Mutational analysis of a nanobody against a phage head-tail connector protein

The target was the phage gp6-like head-tail connector protein from Lactobacillus.

Target sequence: MTEKQFKEHYLKILNSSSIEDVEQREKIIRTEVQALADIDGILFETALGKIESIFIDQYFQEDDEKVAEQLQMAASGLMMMKMLTVKEPSDDED

Starting nanobody, numbered sequentially along the chain: QVQLVESGGGLVQPGGSLRLSCAASGFTSRLDYMAWFRQAPGKEREGVSWLYLGDGKTTYVDSVKDRFTISRHNANNTVYLQMNMLKPEDTAIYYCAAALSFYFLITQSPMAYWGQGTQVTVSS

The predicted pose of the binder on its target:
Amino acid sequence: MTEKQFKEHYLKILNSSSIEDVEQREKIIRTEVQALADIDGILFETALGKIESIFIDQYFQEDDEKVAEQLQMAASGLMMMKMLTVKEPSDDED
Amino acid sequence: QVQLVESGGGLVQPGGSLRLSCAASGFTSRLDYMAWFRQAPGKEREGVSWLYLGDGKTTYVDSVKDRFTISRHNANNTVYLQMNMLKPEDTAIYYCAAALSFYFLITQSPMAYWGQGTQVTVSS
Repeated sequence: MTEKQFKEHYLKILNSSSIEDVEQREKIIRTEVQALADIDGILFETALGKIESIFIDQYFQEDDEKVAEQLQMAASGLMMMKMLTVKEPSDDED
Repeated sequence: QVQLVESGGGLVQPGGSLRLSCAASGFTSRLDYMAWFRQAPGKEREGVSWLYLGDGKTTYVDSVKDRFTISRHNANNTVYLQMNMLKPEDTAIYYCAAALSFYFLITQSPMAYWGQGTQVTVSS
């Protein structure tokens, strides 16, 4: 994946934080994370973790409160996506 | 269920060093992050350092950067916080935390796991 391709998908996920419709936000995040996964030939969950990690790094480097809030909101969307897709329990019957 | 147990706190003089340990057990849930937080007297609990378990990436708040090092033992979910050049303002209860998502750590959510804390006192 080129740096330009990555930034395109990253920005779409980041900018989805301003979308009011929760279902539309989720669809955008899922679509862009899946595109990143497909380009790199990795699992969706792996791509999701990589993106979350980058938002976290930028959150701690960010001095602008408004941008930091945007990053936190985008991170909440990634958290929700992680909860929906990573939570595939092979739950034990203890 | 995950249990976190901190150790290594104590009394130390300014300029001294301490190493905190956090042993995580009960690995029935997937965890991607471990972190250290601290709460000074009369203040809100604040994040100090974070570790992504996937690739070992570390993050620090500016006030501890270059003085504190978060690390992990190679084979398990034991995390350390090496604290060097300690100052009186580092006096706090230090908490270990773990979570599936970093969002739970930055919001200090009940969805994260928290230890009971270990006291660090920096005083001459």

All structures and outcomes were computed predictions, and none was measured in an assay.

(1) The first variant combined Lys57Tyr in CDR2 with Leu100Gly and Ser101Tyr in CDR3. Lys57 had formed a salt bridge with target Asp57, Leu100 had rested against target Lys82, and Ser101 had hydrogen-bonded to target Glu52. With these mutations applied, predicted binding was greatly reduced. No reliable pose emerged, possibly because a charge pair and packing surface were removed together.

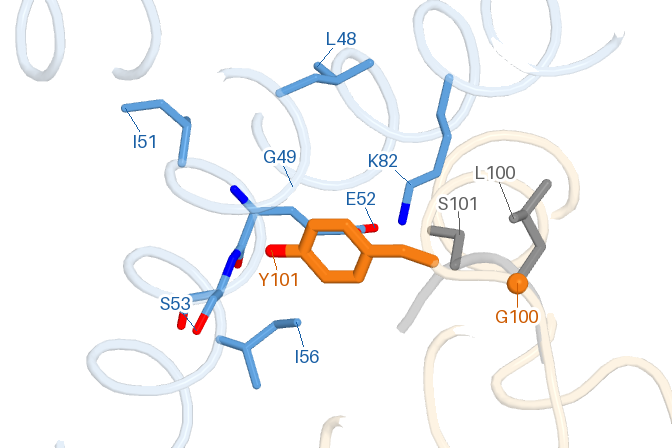
Ser101Tyr and Leu100Gly overlaid on the earlier pose, with old side chains gray, new ones orange and target residues, including Glu52 and Lys82, blue. Dashes in these pictures mark polar contacts in a single prediction; the text follows the consensus of the predictions, so the two can differ.

(2) Tyr33Phe in CDR1 was paired with Tyr52Leu in CDR2. Tyr33 had hydrogen-bonded to target Glu52 and touched target Ile56, while Tyr52 had grazed target Gly49. Following these mutations, the modelled complex was far less stable. Its geometry was uncertain, although phenylalanine lacks the hydroxyl needed for that hydrogen bond.

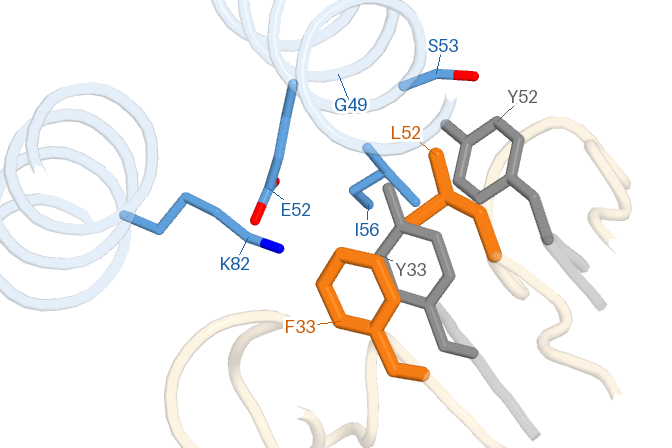
Tyr33Phe and Tyr52Leu with target Gly49, Glu52 and Ile56.

(3) Phe102Leu and Tyr103Phe altered adjacent CDR3 aromatics. Phe102 had contacted target Ile56 and Phe60, and Tyr103 had covered target Gln72, Ala75, Ser76 and Met79. The predicted affinity trailed far behind that of the working design, still the starting nanobody. The binder could not be placed reliably, suggesting that hydrophobicity alone was insufficient on these helices.

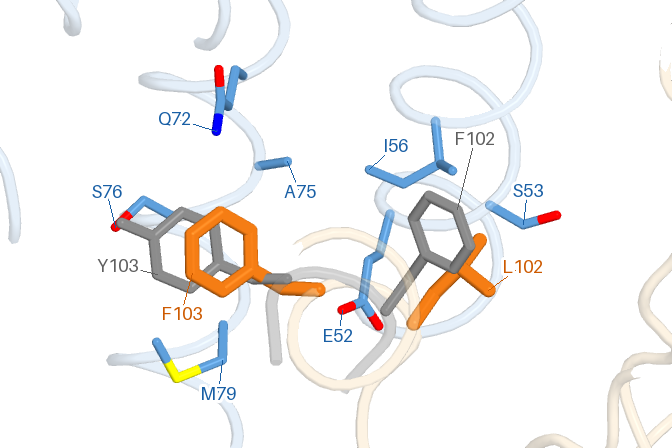
Phe102Leu and Tyr103Phe with target Ile56, Gln72 and Met79.

(4) Asp32Phe in CDR1 and Ser101Ile replaced two polar residues. Asp32 had formed a salt bridge with target Lys82, and Ser101 had met target Glu52 and Met79. Versus the working design, this variant was predicted to be a much weaker binder. No dependable pose was found; nonpolar side chains may have left both target charges without partners.

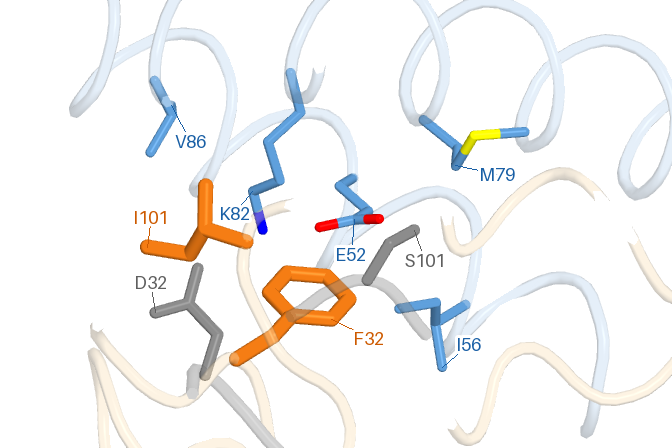
Asp32Phe and Ser101Ile overlaid on the earlier pose, with target Glu52, Met79 and Lys82.

(5) Ser101Tyr and Phe102Tyr changed two residues that had hydrogen-bonded to target Glu52, the latter through its backbone. Computed binding worsened sharply, and the pose was unresolved. Every larger replacement for Ser101 had accompanied a large loss, consistent with limited room there.

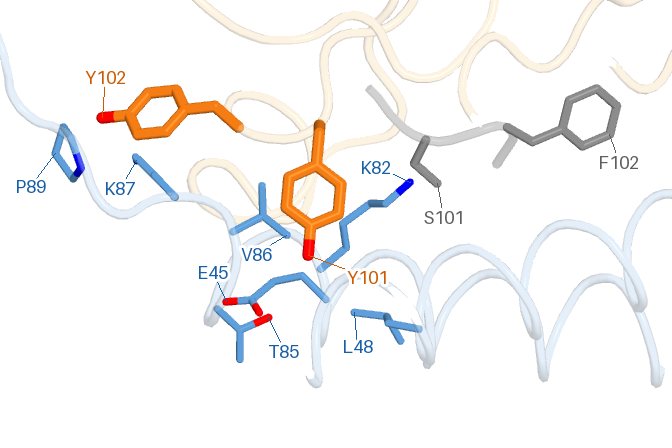
Ser101Tyr and Phe102Tyr overlaid on the earlier pose, with target Leu48, Lys82 and Val86.

(6) Tyr33His was combined with Leu100Phe. Tyr33 had contacted target Glu52 and Ile56, and Leu100 had engaged target Lys82 through packing and a backbone hydrogen bond. With these mutations, the predicted hold on the target tightened, and the variant became the working design. His33 kept the hydrogen bond to Glu52, while Phe100 retained Lys82 and also reached target Met83 and Val86. Elsewhere, binder Trp50 gained target Ile56 and binder Tyr52 gained target Ser53, although binder Phe102 left target Phe60. Wider nonpolar coverage by Phe100 plausibly helped, but neither mutation was tested alone.

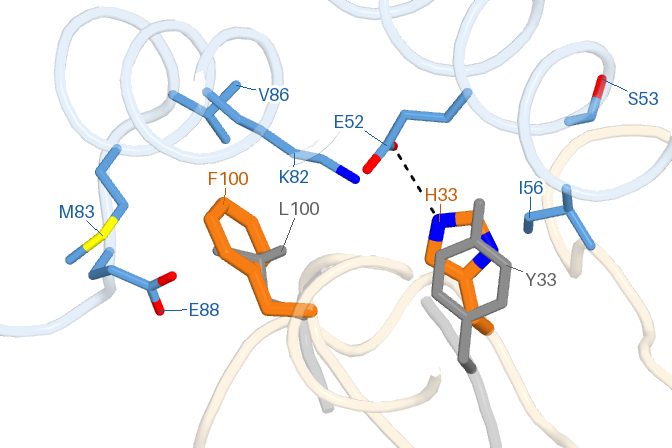
Tyr33His and Leu100Phe with target Glu52, Lys82, Met83 and Val86.

(7) Phe102Tyr and Ile106Gln added polar groups to CDR3. Phe102 had sat among target Glu52, Phe55, Ile56 and Ala75, and Ile106 against target Tyr59 and Gln72. With both applied, modelled binding was strongly reduced. The arrangement became uncertain, perhaps reflecting the cost of burying polar groups on a largely nonpolar surface.

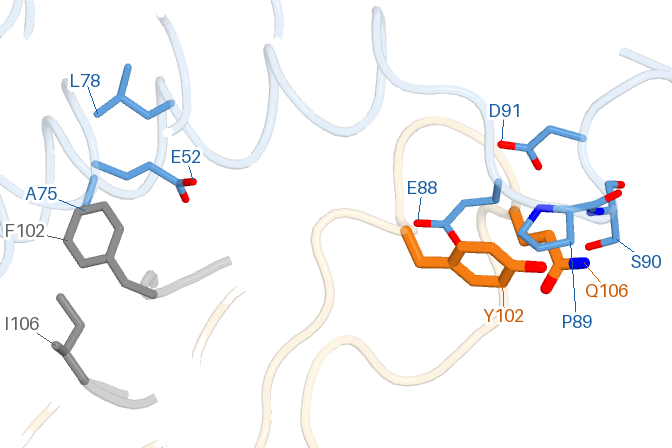
Phe102Tyr and Ile106Gln overlaid on the earlier pose, with target Glu52, Ala75 and Leu78.

(8) Tyr52Leu was paired with Ile106Leu. Tyr52 had lain against target Gly49 and Ser53, and Ile106 against target Tyr59 and Gln72. Following these mutations, the predicted complex was less stable. Leu106 kept both partners, but Leu52 only brushed Ser53. Salt bridges from binder Arg30 and Asp32 to target Glu45 and Lys82, respectively, disappeared, and binder Tyr103 lost Gln72. Poorer CDR2 packing may have shifted the binder.

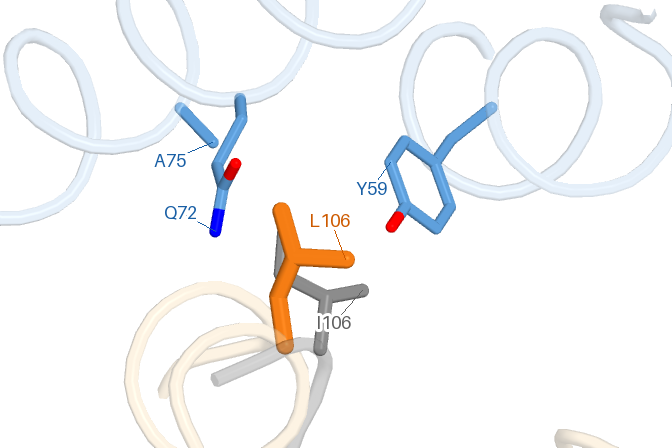
Ile106Leu with target Tyr59, Gln72 and Ala75.

(9) Phe100Arg and Phe102Glu introduced charges into CDR3. Phe100 had covered target Lys82, Met83 and Val86, and Phe102 had occupied the site around target Phe55 and Ile56. The computed affinity fell far below that of the working design, with no trustworthy pose. In the earlier arrangement, Arg100 would face target Lys82 and Glu102 would face target Glu52, so repulsion probably compounded the loss of aromatic packing.

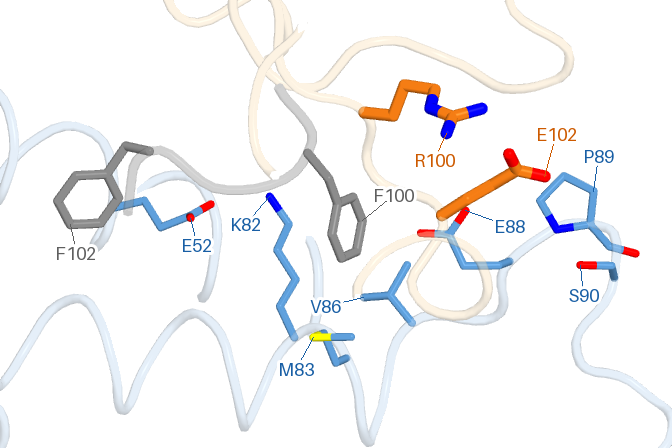
Phe100Arg and Phe102Glu overlaid on the earlier pose, with target Glu52, Lys82 and Met83.

(10) His33Tyr was combined with Phe100Gly. His33 had hydrogen-bonded to target Glu52, and Phe100 had spanned target Lys82, Met83 and Val86. Versus the working design, the variant was expected to bind far more weakly, and its placement was unreliable. Because tyrosine at position 33 had supported a defined starting interface, the likelier cause was glycine, which removes packing and makes a loop more flexible.

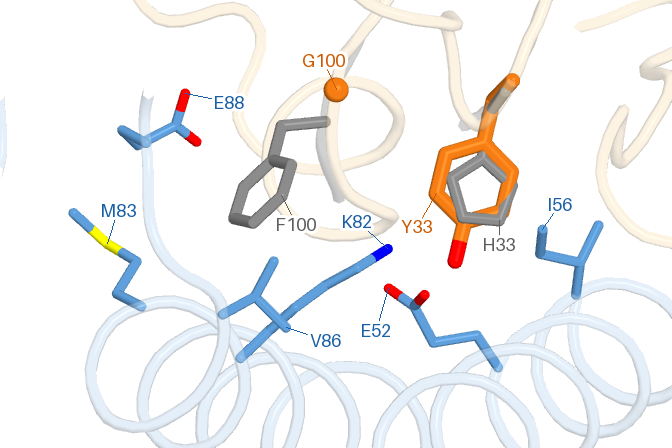
His33Tyr and Phe100Gly overlaid on the earlier pose, with target Glu52, Lys82 and Val86.

(11) Thr28Ile in CDR1 accompanied Tyr52Gln and Asp55Phe in CDR2. Thr28 had grazed target Pro89, Tyr52 had contacted target Gly49 and Ser53, and Asp55 had lacked a steady partner. Predicted binding held about level, and the mutations were not carried forward. Gln52 hydrogen-bonded to the Gly49 backbone, binder Phe55 covered target Thr46, Gly49 and Lys50, and Ile28 made no lasting contact. Binder Arg30 traded its salt bridge with target Glu45 for contact with target Glu88, possibly offsetting the additions.

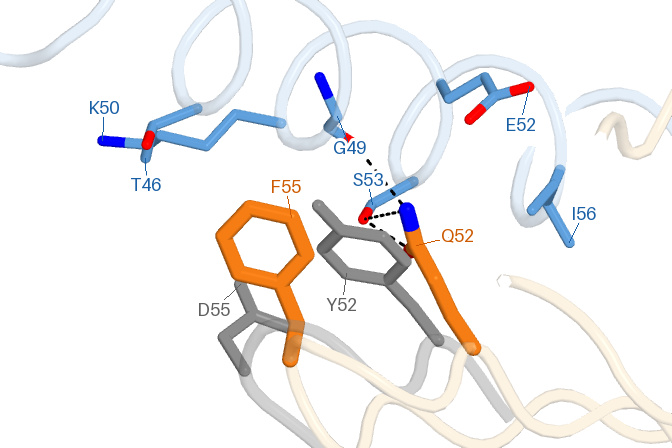
Tyr52Gln and Asp55Phe with target Thr46, Gly49, Lys50 and Ser53.

(12) Arg30Tyr, Tyr52Leu and Phe102Gln spanned all three CDRs. Arg30 had engaged target Glu45 and Val86, Tyr52 had met target Gly49 and Ser53, and Phe102 had nestled beside target Phe55 and Ile56. With these mutations, the modelled hold loosened greatly. No clear pose remained, and the removal of a salt bridge or either ring could have contributed.

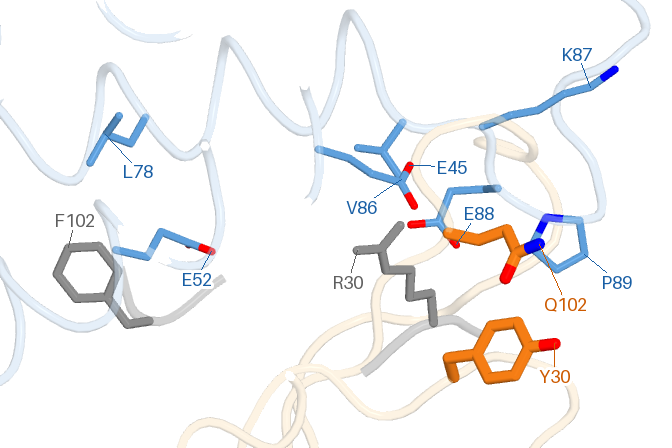
Arg30Tyr and Phe102Gln overlaid on the earlier pose, with target Glu45, Glu52 and Val86.

(13) Asp32Glu and His33Gln were combined with Trp50Met in CDR2. Asp32 had paired with target Lys82 while lying near target Glu52, the partner of His33. Trp50 had covered target Ile56 and Phe60. With all three applied, predicted binding was greatly reduced. The pose was undetermined, but the longer Glu32 may have aggravated repulsion from Glu52.

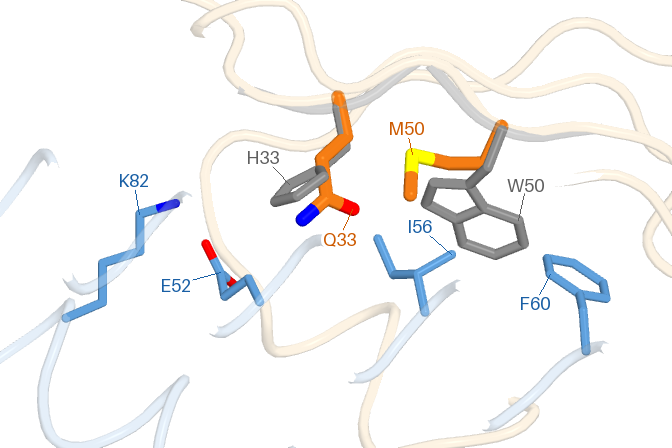
His33Gln and Trp50Met overlaid on the earlier pose, with target Glu52, Ile56 and Phe60.

(14) His33Tyr was paired with Gly54Val in CDR2. His33 had bonded to target Glu52, whereas Gly54 had made no steady contact. Following these mutations, the computed complex was less stable. Tyr33 kept the hydrogen bond and regained target Ile56, and Val54 found no partner. Binder Lys57 rearranged its contacts, and target Phe60 exchanged binder Thr59 for binder Phe102 and Ile106. These mixed changes did not clearly explain the decline.

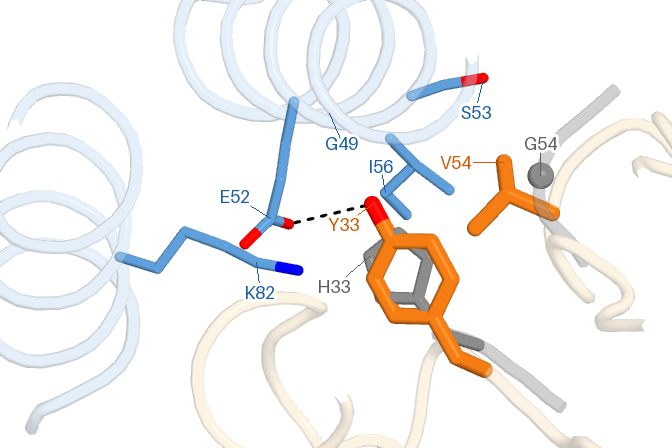
His33Tyr and Gly54Val with target Gly49, Glu52 and Ile56.

(15) Tyr52Gln and Asp55Phe recurred, now with Ser29His in CDR1. Tyr52 had rested on target Gly49 and Ser53, Asp55 had lacked a partner, and Ser29 had brushed target Glu88. The predicted affinity exceeded that of the working design, and all three mutations were retained. Gln52 hydrogen-bonded to both Ser53 and the Gly49 backbone, binder Phe55 covered target Thr46, Gly49 and Lys50, and His29 made no steady contact. Losses elsewhere included the bond from binder Ser101 to target Glu52. The CDR2 contacts may have helped, but the same pair had brought no gain in variant 11, so the outcome apparently also depended on binder position 28 or 29.

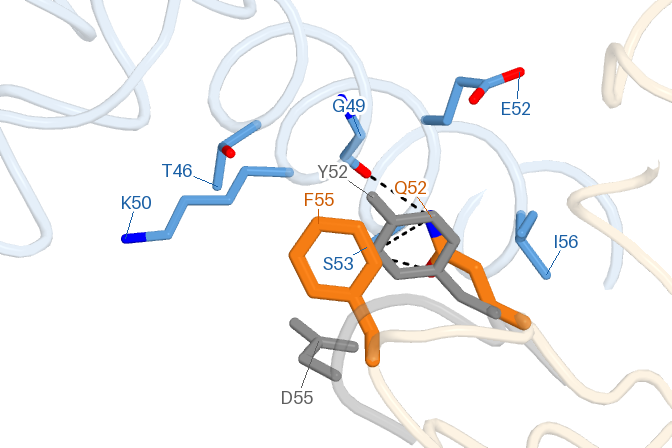
Tyr52Gln and Asp55Phe with target Thr46, Gly49, Lys50 and Ser53.

(16) Asp32Gln, His33Lys and Trp50Met were introduced together. Asp32 had paired with target Lys82, His33 with target Glu52, and Trp50 had touched target Ile56, Tyr59 and Phe60. Modelled binding worsened severely, leaving no reliable pose. Removing an acid and adding a lysine near target Lys82 may have made the local charge unfavorable.

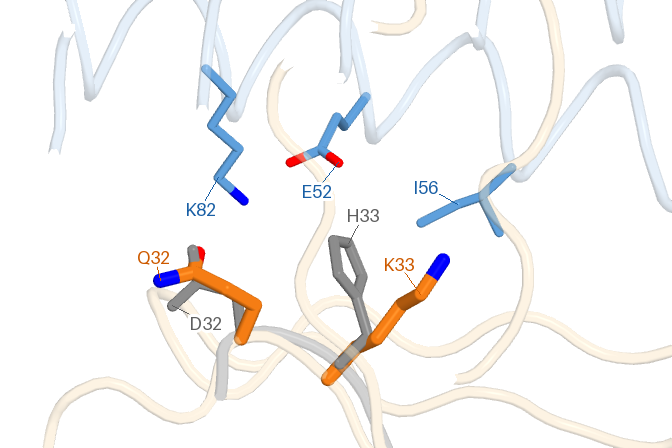
Asp32Gln and His33Lys overlaid on the earlier pose, with target Glu52, Ile56 and Lys82.

(17) Trp50Met was next paired with Met111Arg in CDR3. Trp50 had contacted target Ile56, Tyr59 and Phe60, while Met111 had lacked a consistent contact. With these mutations, the predicted hold tightened, and the variant became the working design. Met50 kept Ile56 and Phe60, and Arg111 grazed target Met83. Binder Phe102 gained target Leu78, although it and His33 lost their hydrogen bonds to target Glu52. Flexible methionine may have let CDR3 settle differently, but the contacts did not establish a cause. The result suggested that the losses in variants 13 and 16 involved the mutations at binder positions 32 and 33.

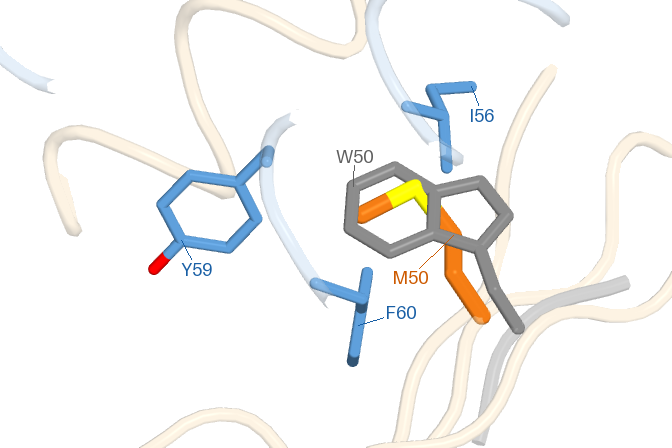
Trp50Met with target Ile56, Tyr59 and Phe60.

(18) His33Asp, Lys57Asn and Tyr103Leu changed one residue in each CDR. His33 had lightly touched target Glu52, Ile56 and Lys82, Lys57 had paired with target Asp57, and Tyr103 had lain along the target helix from Gln72 to Met79. With these applied, computed binding was greatly reduced. The pose was uncertain; an acid near Glu52, a missing salt bridge and reduced helix coverage were all plausible causes.

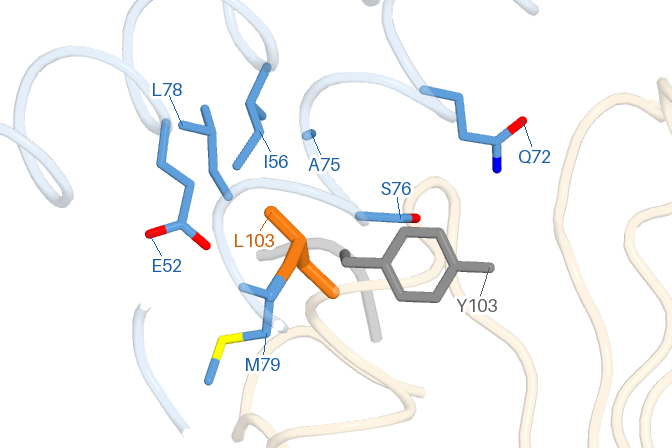
Tyr103Leu with target Gln72, Ala75, Ser76 and Met79.

(19) Thr59Glu in CDR2 was combined with Phe102Ser. Thr59 had touched target Ile56 and Phe60 and hydrogen-bonded to target Asp57, while Phe102 had contacted target Glu52, Phe55, Ile56, Ala75 and Leu78. Following these mutations, the predicted complex was far less stable and had no dependable geometry. Serine probably left the aromatic site unfilled, and Glu59 may have repelled Asp57.

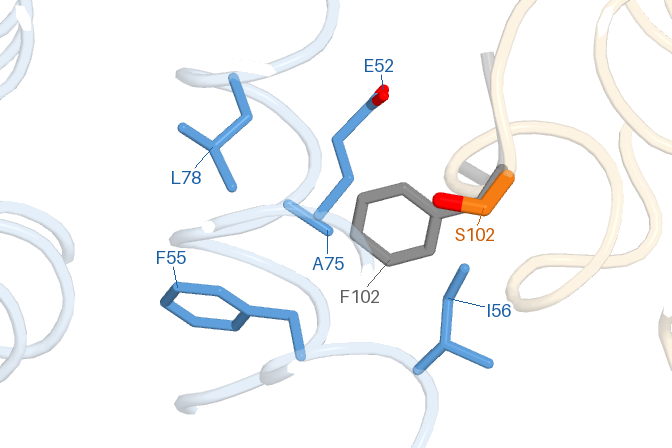
Phe102Ser overlaid on the earlier pose, with target Phe55, Ile56, Ala75 and Leu78.

The best design overall was variant 17, which carried Ser29His, Tyr33His, Trp50Met, Tyr52Gln, Asp55Phe, Leu100Phe and Met111Arg. Its interface was modelled with confidence, and its predicted binding far surpassed that of the starting nanobody.

Final sequence: QVQLVESGGGLVQPGGSLRLSCAASGFTHRLDHMAWFRQAPGKEREGVSMLQLGFGKTTYVDSVKDRFTISRHNANNTVYLQMNMLKPEDTAIYYCAAAFSFYFLITQSPRAYWGQGTQVTVSS

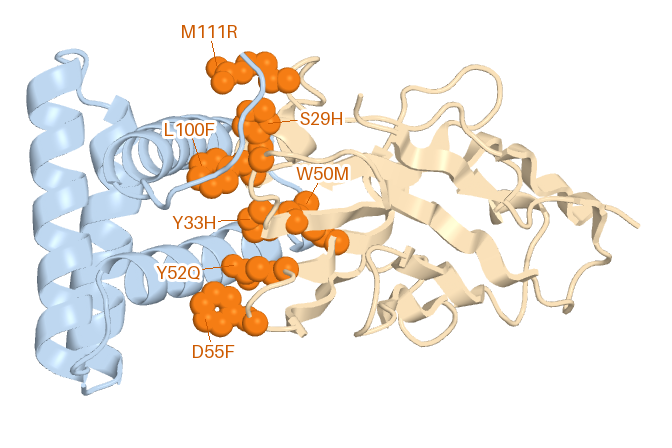
The final complex, with the target pale blue, the binder pale orange and side chains that differ from the start as orange spheres.

The predictions favored an aromatic CDR3, although mutations were always combined and individual preferences remained inferences. Binder Phe100 covered target Lys82, Met83 and Val86; binder Phe102 sat among target Phe55, Ile56, Ala75 and Leu78; and binder Tyr103 followed the target helix from Gln72 to Met79. A small Ser101 and nonpolar Phe104 and Ile106 completed this face of the binder.

In CDR2, the favored design placed nonpolar Met50 against target Ile56 and Phe60, hydrogen-bonding Gln52 at target Gly49, and an aromatic ring at position 55 over target Thr46, Gly49 and Lys50. It had salt bridges from binder Arg30, Asp32 and Lys57 to target Glu45, Lys82 and Asp57, respectively. The predictions disfavored combinations that replaced any of those three binder residues, Phe102 or Tyr103, as well as those that enlarged Ser101, put glycine or arginine at binder position 100, or put leucine at binder position 52.